User: What surface does this minibinder cover on its target, a DUF3303 domain-containing protein from Prochlorococcus?

Target: MQLYLVTWEFESSEDQTFAGDALIDYVESGKPIDEIEGYERLAWIHTPQDGTGTVICKAENASVLYKVFGPWREKFGMKWNYKPGLTTEELVELLRQKDV

Starting binder: SSEEQERAVIAIIRKWLREMKEAKEEGNDEAFRVASRKVRFFLSILAIMKDQNGNIDEEEIQEVEEEFAELLQ

A model of the two together, with the target as the first chain:
């Protein structure tokens, strides 16, 4: 699976408040879409002082990311971005290949 | 378990449907809007769970969706 850095920002403090209430219920229900096929969350970091947050995850492709983060974006005005990432080991391997 | 998570999500949806009904009866438009956003969110979660797991009770899903539609009128 591909490593991704996913970031989001709420458009308003009102949207952040609504999403926060939903997050409580989501966590208490057992985070029911955290374990969907082709997705693995490695870290979930909230920075509420900026109305932002970050996920480090592995996903089969961008369609899986859209499925996982779509409800938050569509229902609570959350702008999100993602970019593919490399582990340290992966990057070192690529850098060694450049010297060949 | 997925059955426990399904029951929990449906219970959350029913909680917010009750809040919508109470807000509508009181004329509290803001509380109604807030509760309806939460129902929409958890219906989206339930749809994803159904797509990943064929064990979700489709009658219960239809029941909560119909109640939501009725309250939106």
């Amino acid at each position: 699976m591909q490593l991704y850095l996913v970031t989001w920002e709420f458009e308003s403090s009102e949207d952040q408040t609504f999403a926060g209430d939903a997050l409580i219920d989501y966590v208490e229900s057992g985070k029911p879409i955290d374990e969907i096929e082709g997705y693995e969350r490695l870290a979930w970091i909230h920075t509420p002082q900026d109305g932002t947050g970050t996920v480090i995850c592995k996903a089969e492709n961008a369609s899986v990311l859209y499925k996982v983060f779509g409800p938050w974006r569509e229902k609570f005005g959350m702008k999100w971005n993602y970019k593919p990432g490399l582990t340290t080991e992966e990057l070192v391997e690529l850098l060694r290949q450049k010297d060949v | 378990s997925s059955e426990e998570q399904e029951r929990a999500v449906i219970a959350i949806i029913r909680k917010w449907l009750r809040e919508m009904k109470e807000a509508k009866e009181e004329g509290n438009d803001e509380a109604f809007r807030v509760a309806s956003r939460k129902v929409r969110f958890f219906l989206s979660i339930l749809a994803i769970m159904k797509d990943q797991n064929g064990n979700i009770d489709e009658e219960e899903i239809q029941e909560v969706e119909e109640e939501f539609a009725e309250l939106l009128q």

Advisor: It covers helices and loops where nonpolar target residues, including F18, A22, P32, I33, P71 and F76, lie among charged ones such as D21, D25 and K75. The binder's second helix makes most contacts, helped by its first. Every structure and outcome here is a computed estimate, presumably reasonable but not measured.

User: What does the binder replacement K38L do?

Advisor: K38, on helix 2, forms a salt bridge with target D21. Replacing it brings a large predicted gain and is kept. Leucine rests against target D21 and A22, suggesting that nonpolar packing is worth more here than the charge pair.

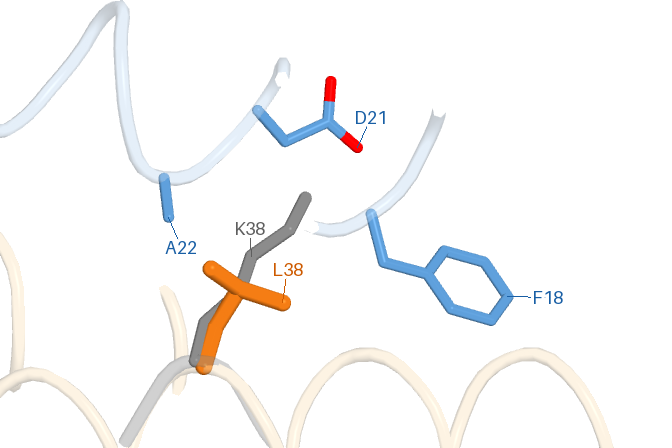
K38L is shown near target F18, D21 and A22, with the old side chain gray, the new orange and the target's residues blue. Each close-up shows one of several predicted models, with close polar atoms joined by dashes; only those that persist from model to model count as bonds in the text.

User: With each step building on the best design so far, what about Q5I?

Advisor: Q5, on helix 1, hydrogen-bonds to the target's G30 backbone and touches its P32. Predicted binding is about unchanged, so glutamine stays. Isoleucine contacts both residues, perhaps offsetting the lost bond.

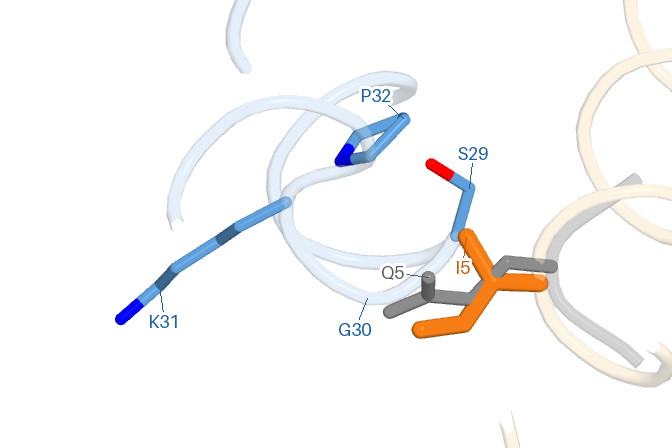
Q5I is shown beside target G30 and P32.

User: And R33M?

Advisor: R33, on helix 2, pairs with target E14. The designs tie in silico, and arginine remains. Methionine finds no lasting contact, so that salt bridge seems dispensable.

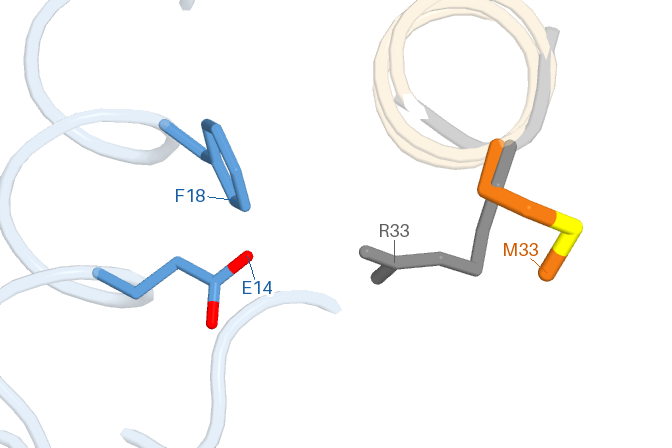
R33M is shown near target E14 and F18.

User: How does Q5A+F41V fare?

Advisor: Q5 meets target G30 and P32, while F41, on helix 2, nestles among target A22, P71, W72, K75 and F76. The pair is predicted to diminish binding and is dropped. Alanine only grazes the target, and valine reaches just its K75 and F76. An underfilled pocket is a likely cause, though neither replacement is isolated.

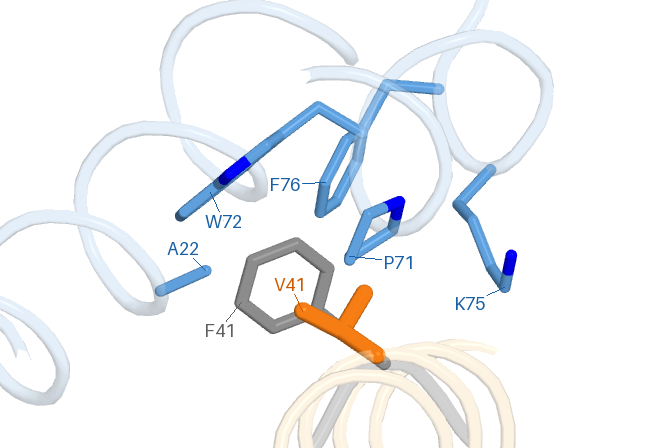
F41V is shown among target A22, P71, W72, K75 and F76.

User: What about I48Y?

Advisor: I48, further along helix 2, touches target I33, K67 and P71. Tyrosine underperforms in silico, so isoleucine stays. The contact with target I33 disappears, suggesting that the flat, bulky ring fits less well.

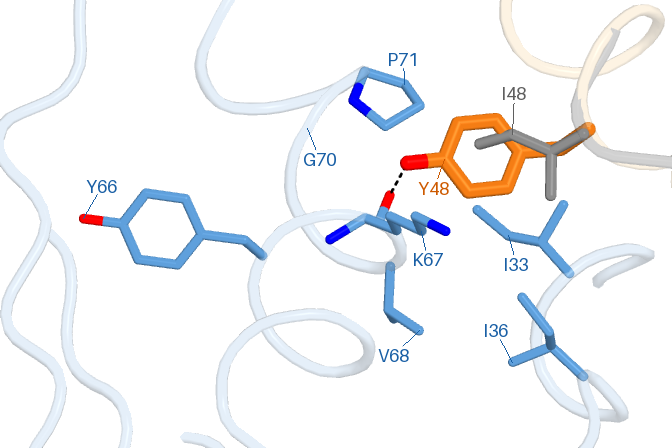
I48Y is shown beside target I33, K67 and P71.

User: What happens with Q5N+R33M+R37W+F41W?

Advisor: Besides Q5, R33 and the pocket-filling F41, this replaces R37, which pairs with target D15, touches F18 and bonds to the K75 backbone. The predicted loss is large, and the set is discarded. The binder cannot be placed reliably, so contacts offer no explanation. Two tryptophans a turn apart might crowd the interface.

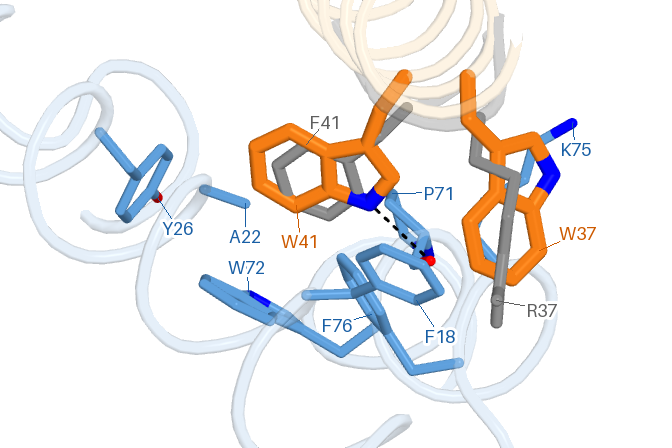
R37W+F41W is shown near target F18, W72, K75 and F76.

User: And A8N+R33H+R37H+M49L?

Advisor: A8 touches target S29, the arginines pair with target E14 and D15, and M49 lies against target P32. This step underperforms in silico and is dropped. N8 bonds to the target's S29 backbone, H33 meets its F18, H37 its K75 and F76, and L49 its P32 and I33. Both salt bridges vanish, but no single replacement can be blamed.

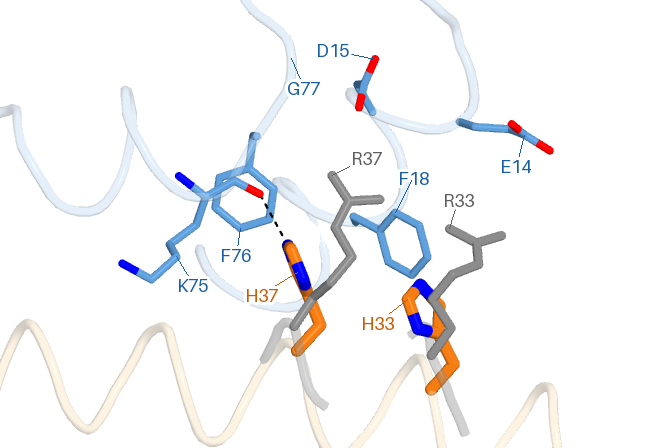
R33H+R37H is shown near target E14, D15, F18 and K75.

User: What does W16A+V34I+R40G+F41W do?

Advisor: W16, on helix 1, hydrogen-bonds to target D25, V34 touches target F18, and R40 and F41 both meet target K75. The set is predicted to diminish binding sharply and is rejected. A16 loses contact, I34 keeps it, and G40 only brushes the target. W41 additionally reaches target Y26, but neighboring binder residues lose contacts, including K15's salt bridge. Tryptophan may displace them, and glycine may loosen the helix.

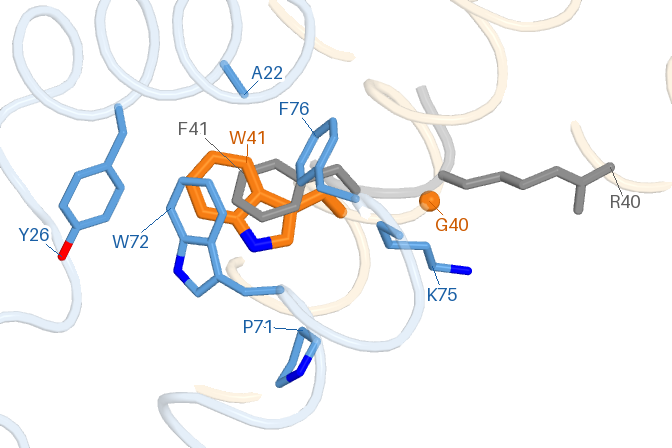
R40G+F41W is shown near target Y26, P71, W72 and K75.

User: How about F41W+I45K+M49L+D51A?

Advisor: Along helix 2, F41 fills its pocket, I45 touches target Y26, I33 and P71, M49 meets target P32, and D51 pairs with target K67. A large predicted loss rules this set out. No dependable bound arrangement emerges, leaving the cause uncertain, though burying lysine among nonpolar residues is probably costly.

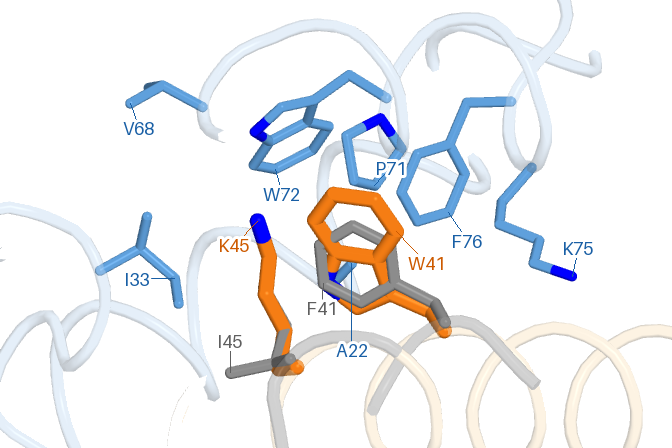
F41W+I45K is shown among target I33, P71, W72 and F76.

User: What comes of R37L+Q52D?

Advisor: R37 engages target D15, F18 and K75, while Q52, late in helix 2, touches target I36. The pair is predicted to boost binding and joins K38L in the best design so far. L37 lies against target F18 and F76. D52 keeps the I36 contact and bonds to the target's E37 backbone despite their like charges, and binder I48 now reaches I36 too. Leucine may suit its aromatic neighbors, but either replacement could be responsible.

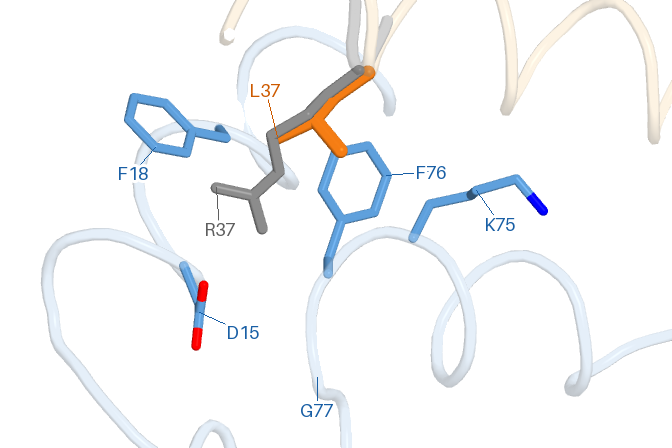
R37L is shown near target D15, F18, K75 and F76.

User: And E30Y+R33F+A35S+L38M?

Advisor: On helix 2, E30 and R33 lie near target E14, A35 has no stable contact, and L38 touches target D21 and A22. The result is level in silico, so none is kept. Y30 bonds to target E14, and Y30, F33 and M38 all reach target F18, while S35 stays out of contact. Extra packing around F18 apparently adds little.

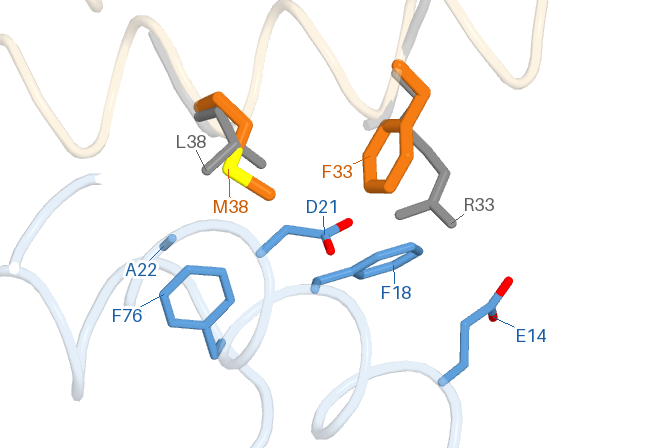
R33F+L38M is shown near target E14, F18 and A22.

User: What about S2V+E3Q+S44D+E60K?

Advisor: Only S44, on helix 2, engages the target, touching its P71 and hydrogen-bonding to its K75. This design outperforms the best design so far in silico, and all four replacements carry forward. D44 still touches P71 and now forms a salt bridge with K75. That charge pair is the likeliest reason, although the others, still out of contact on helices 1 and 3, could act indirectly.

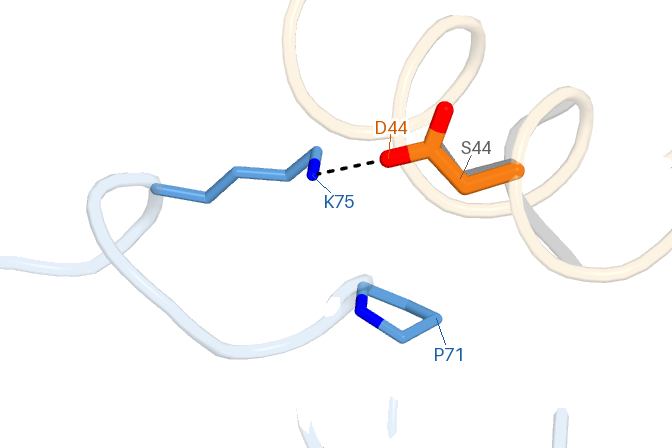
S44D is shown beside target P71 and K75.

User: Does L38I change anything?

Advisor: L38 rests on target D21 and A22. Predicted binding holds about steady, and leucine stays. Isoleucine meets target F76 instead, while binder I45 and I48 lose touch with target P71. Position 38 seems to accept several nonpolar shapes.

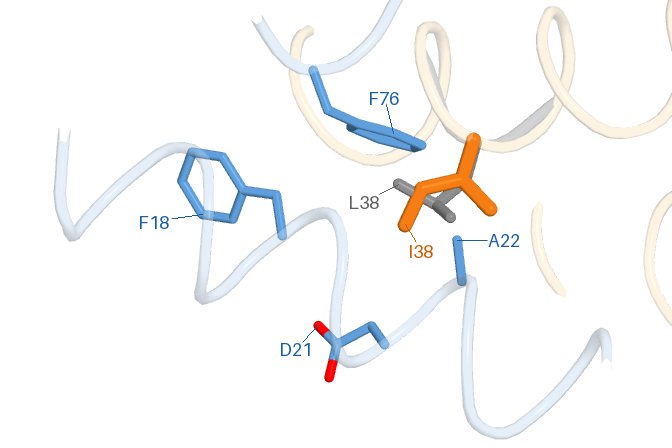
L38I is shown near target D21, A22 and F76.

User: How does W16K+F42L do?

Advisor: W16 bonds to target D25, and F42, on helix 2, covers target A22, D25 and Y26. The outcome is a predicted loss, so both aromatics stay. K16 pairs with target D25 while binder K15 loses that bridge, and L42 merely skims D25. Exchanging one bridge for another may not repay the loss of two rings.

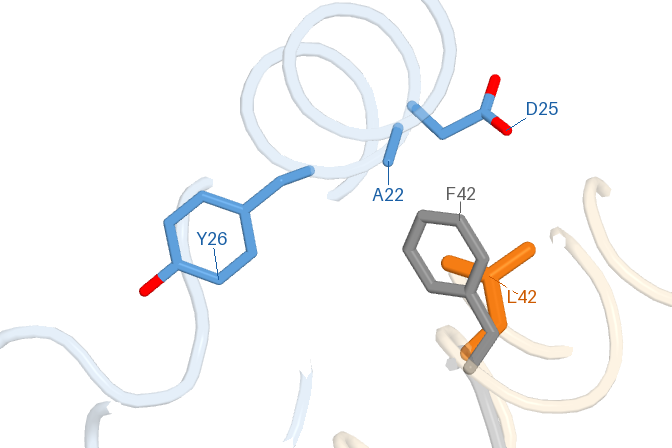
F42L is shown beside target A22, D25 and Y26.

User: And K15R+F42L?

Advisor: K15, on helix 1, pairs with target D25, which F42 also touches. There is no clear predicted change, and neither is adopted. R15 preserves the bridge, while L42 again makes scant contact. This points to W16K in the previous loss, unless arginine is compensating here.

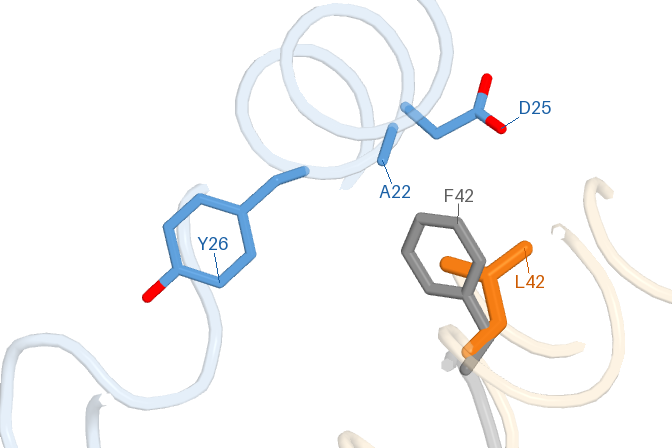
F42L is shown with target A22, D25 and Y26.

User: What does Q5F+I12V+K15H+D44M do?

Advisor: Q5 meets target G30 and P32, I12 and K15 meet target D25, and D44 pairs with target K75. The combination underperforms in silico and is set aside. F5 and V12 keep the same partners, H15 loses contact, and M44 touches target P71, E74 and K75. Losing both salt bridges plausibly outweighs the added packing.

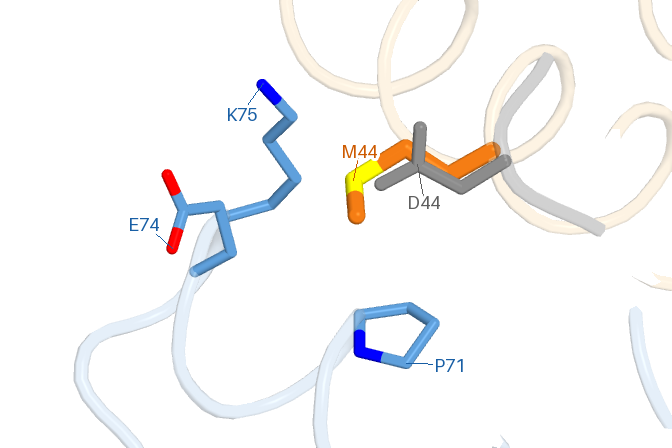
D44M is shown near target P71, E74 and K75.

User: What about I12E+E30H+I48M+D52N?

Advisor: I12 touches target D25, E30 sits near target E14, I48 spans target I33, I36, K67 and P71, and D52 meets target I36 and E37. This step is predicted to diminish binding greatly and is dropped. H30 bonds to target E14 and touches F18, M48 trades target I36 for V68, and N52 keeps the backbone bond. E12 lands beside target D25 and E28, making repulsion between acids a likely contributor.

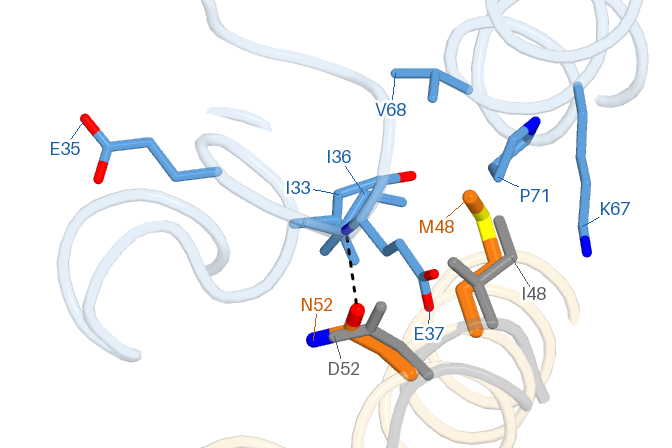
I48M+D52N is shown near target I33, I36, E37 and V68.

User: Which design is best overall?

Advisor: The one carrying S2V+E3Q+R37L+K38L+S44D+Q52D+E60K, which far outperforms the start in silico.

Final binder: SVQEQERAVIAIIRKWLREMKEAKEEGNDEAFRVASLLVRFFLDILAIMKDDNGNIDEEKIQEVEEEFAELLQ

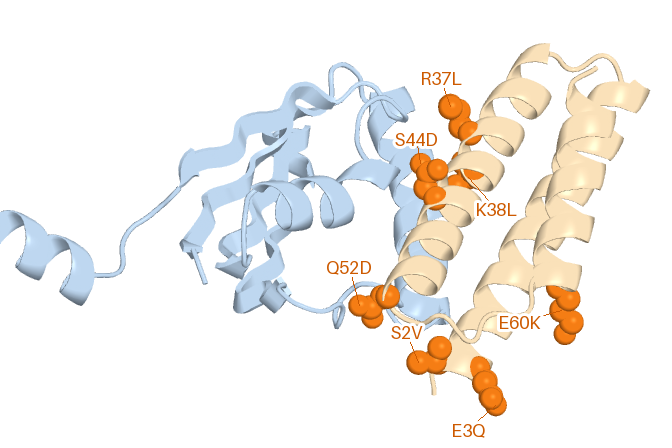
The final complex is shown with the target pale blue, the binder pale orange and side chains that differ from the start as orange spheres.

User: What does this target want from a binder?

Advisor: The predictions favor a nonpolar face on binder helix 2, with phenylalanine at 41 and isoleucines at 45 and 48 covering the target around P71. The clearest lesson is position 38, where leucine alone gives a large predicted gain over lysine, and isoleucine or methionine appears comparable.

Around that face, they favor binder D44 opposite target K75, and a positive residue at 15 plus W16 beside target D25. Leucine at 37 with aspartate at 52 is also favored. These preferences rest on combined replacements, so they are less certain. Binder positions 5 and 33 look tolerant.

The predictions argue against tyrosine at 48 and, from combined steps only, against valine or tryptophan at 41, lysine at 45, removing W16, and placing an acid at 12 beside the target's own acids.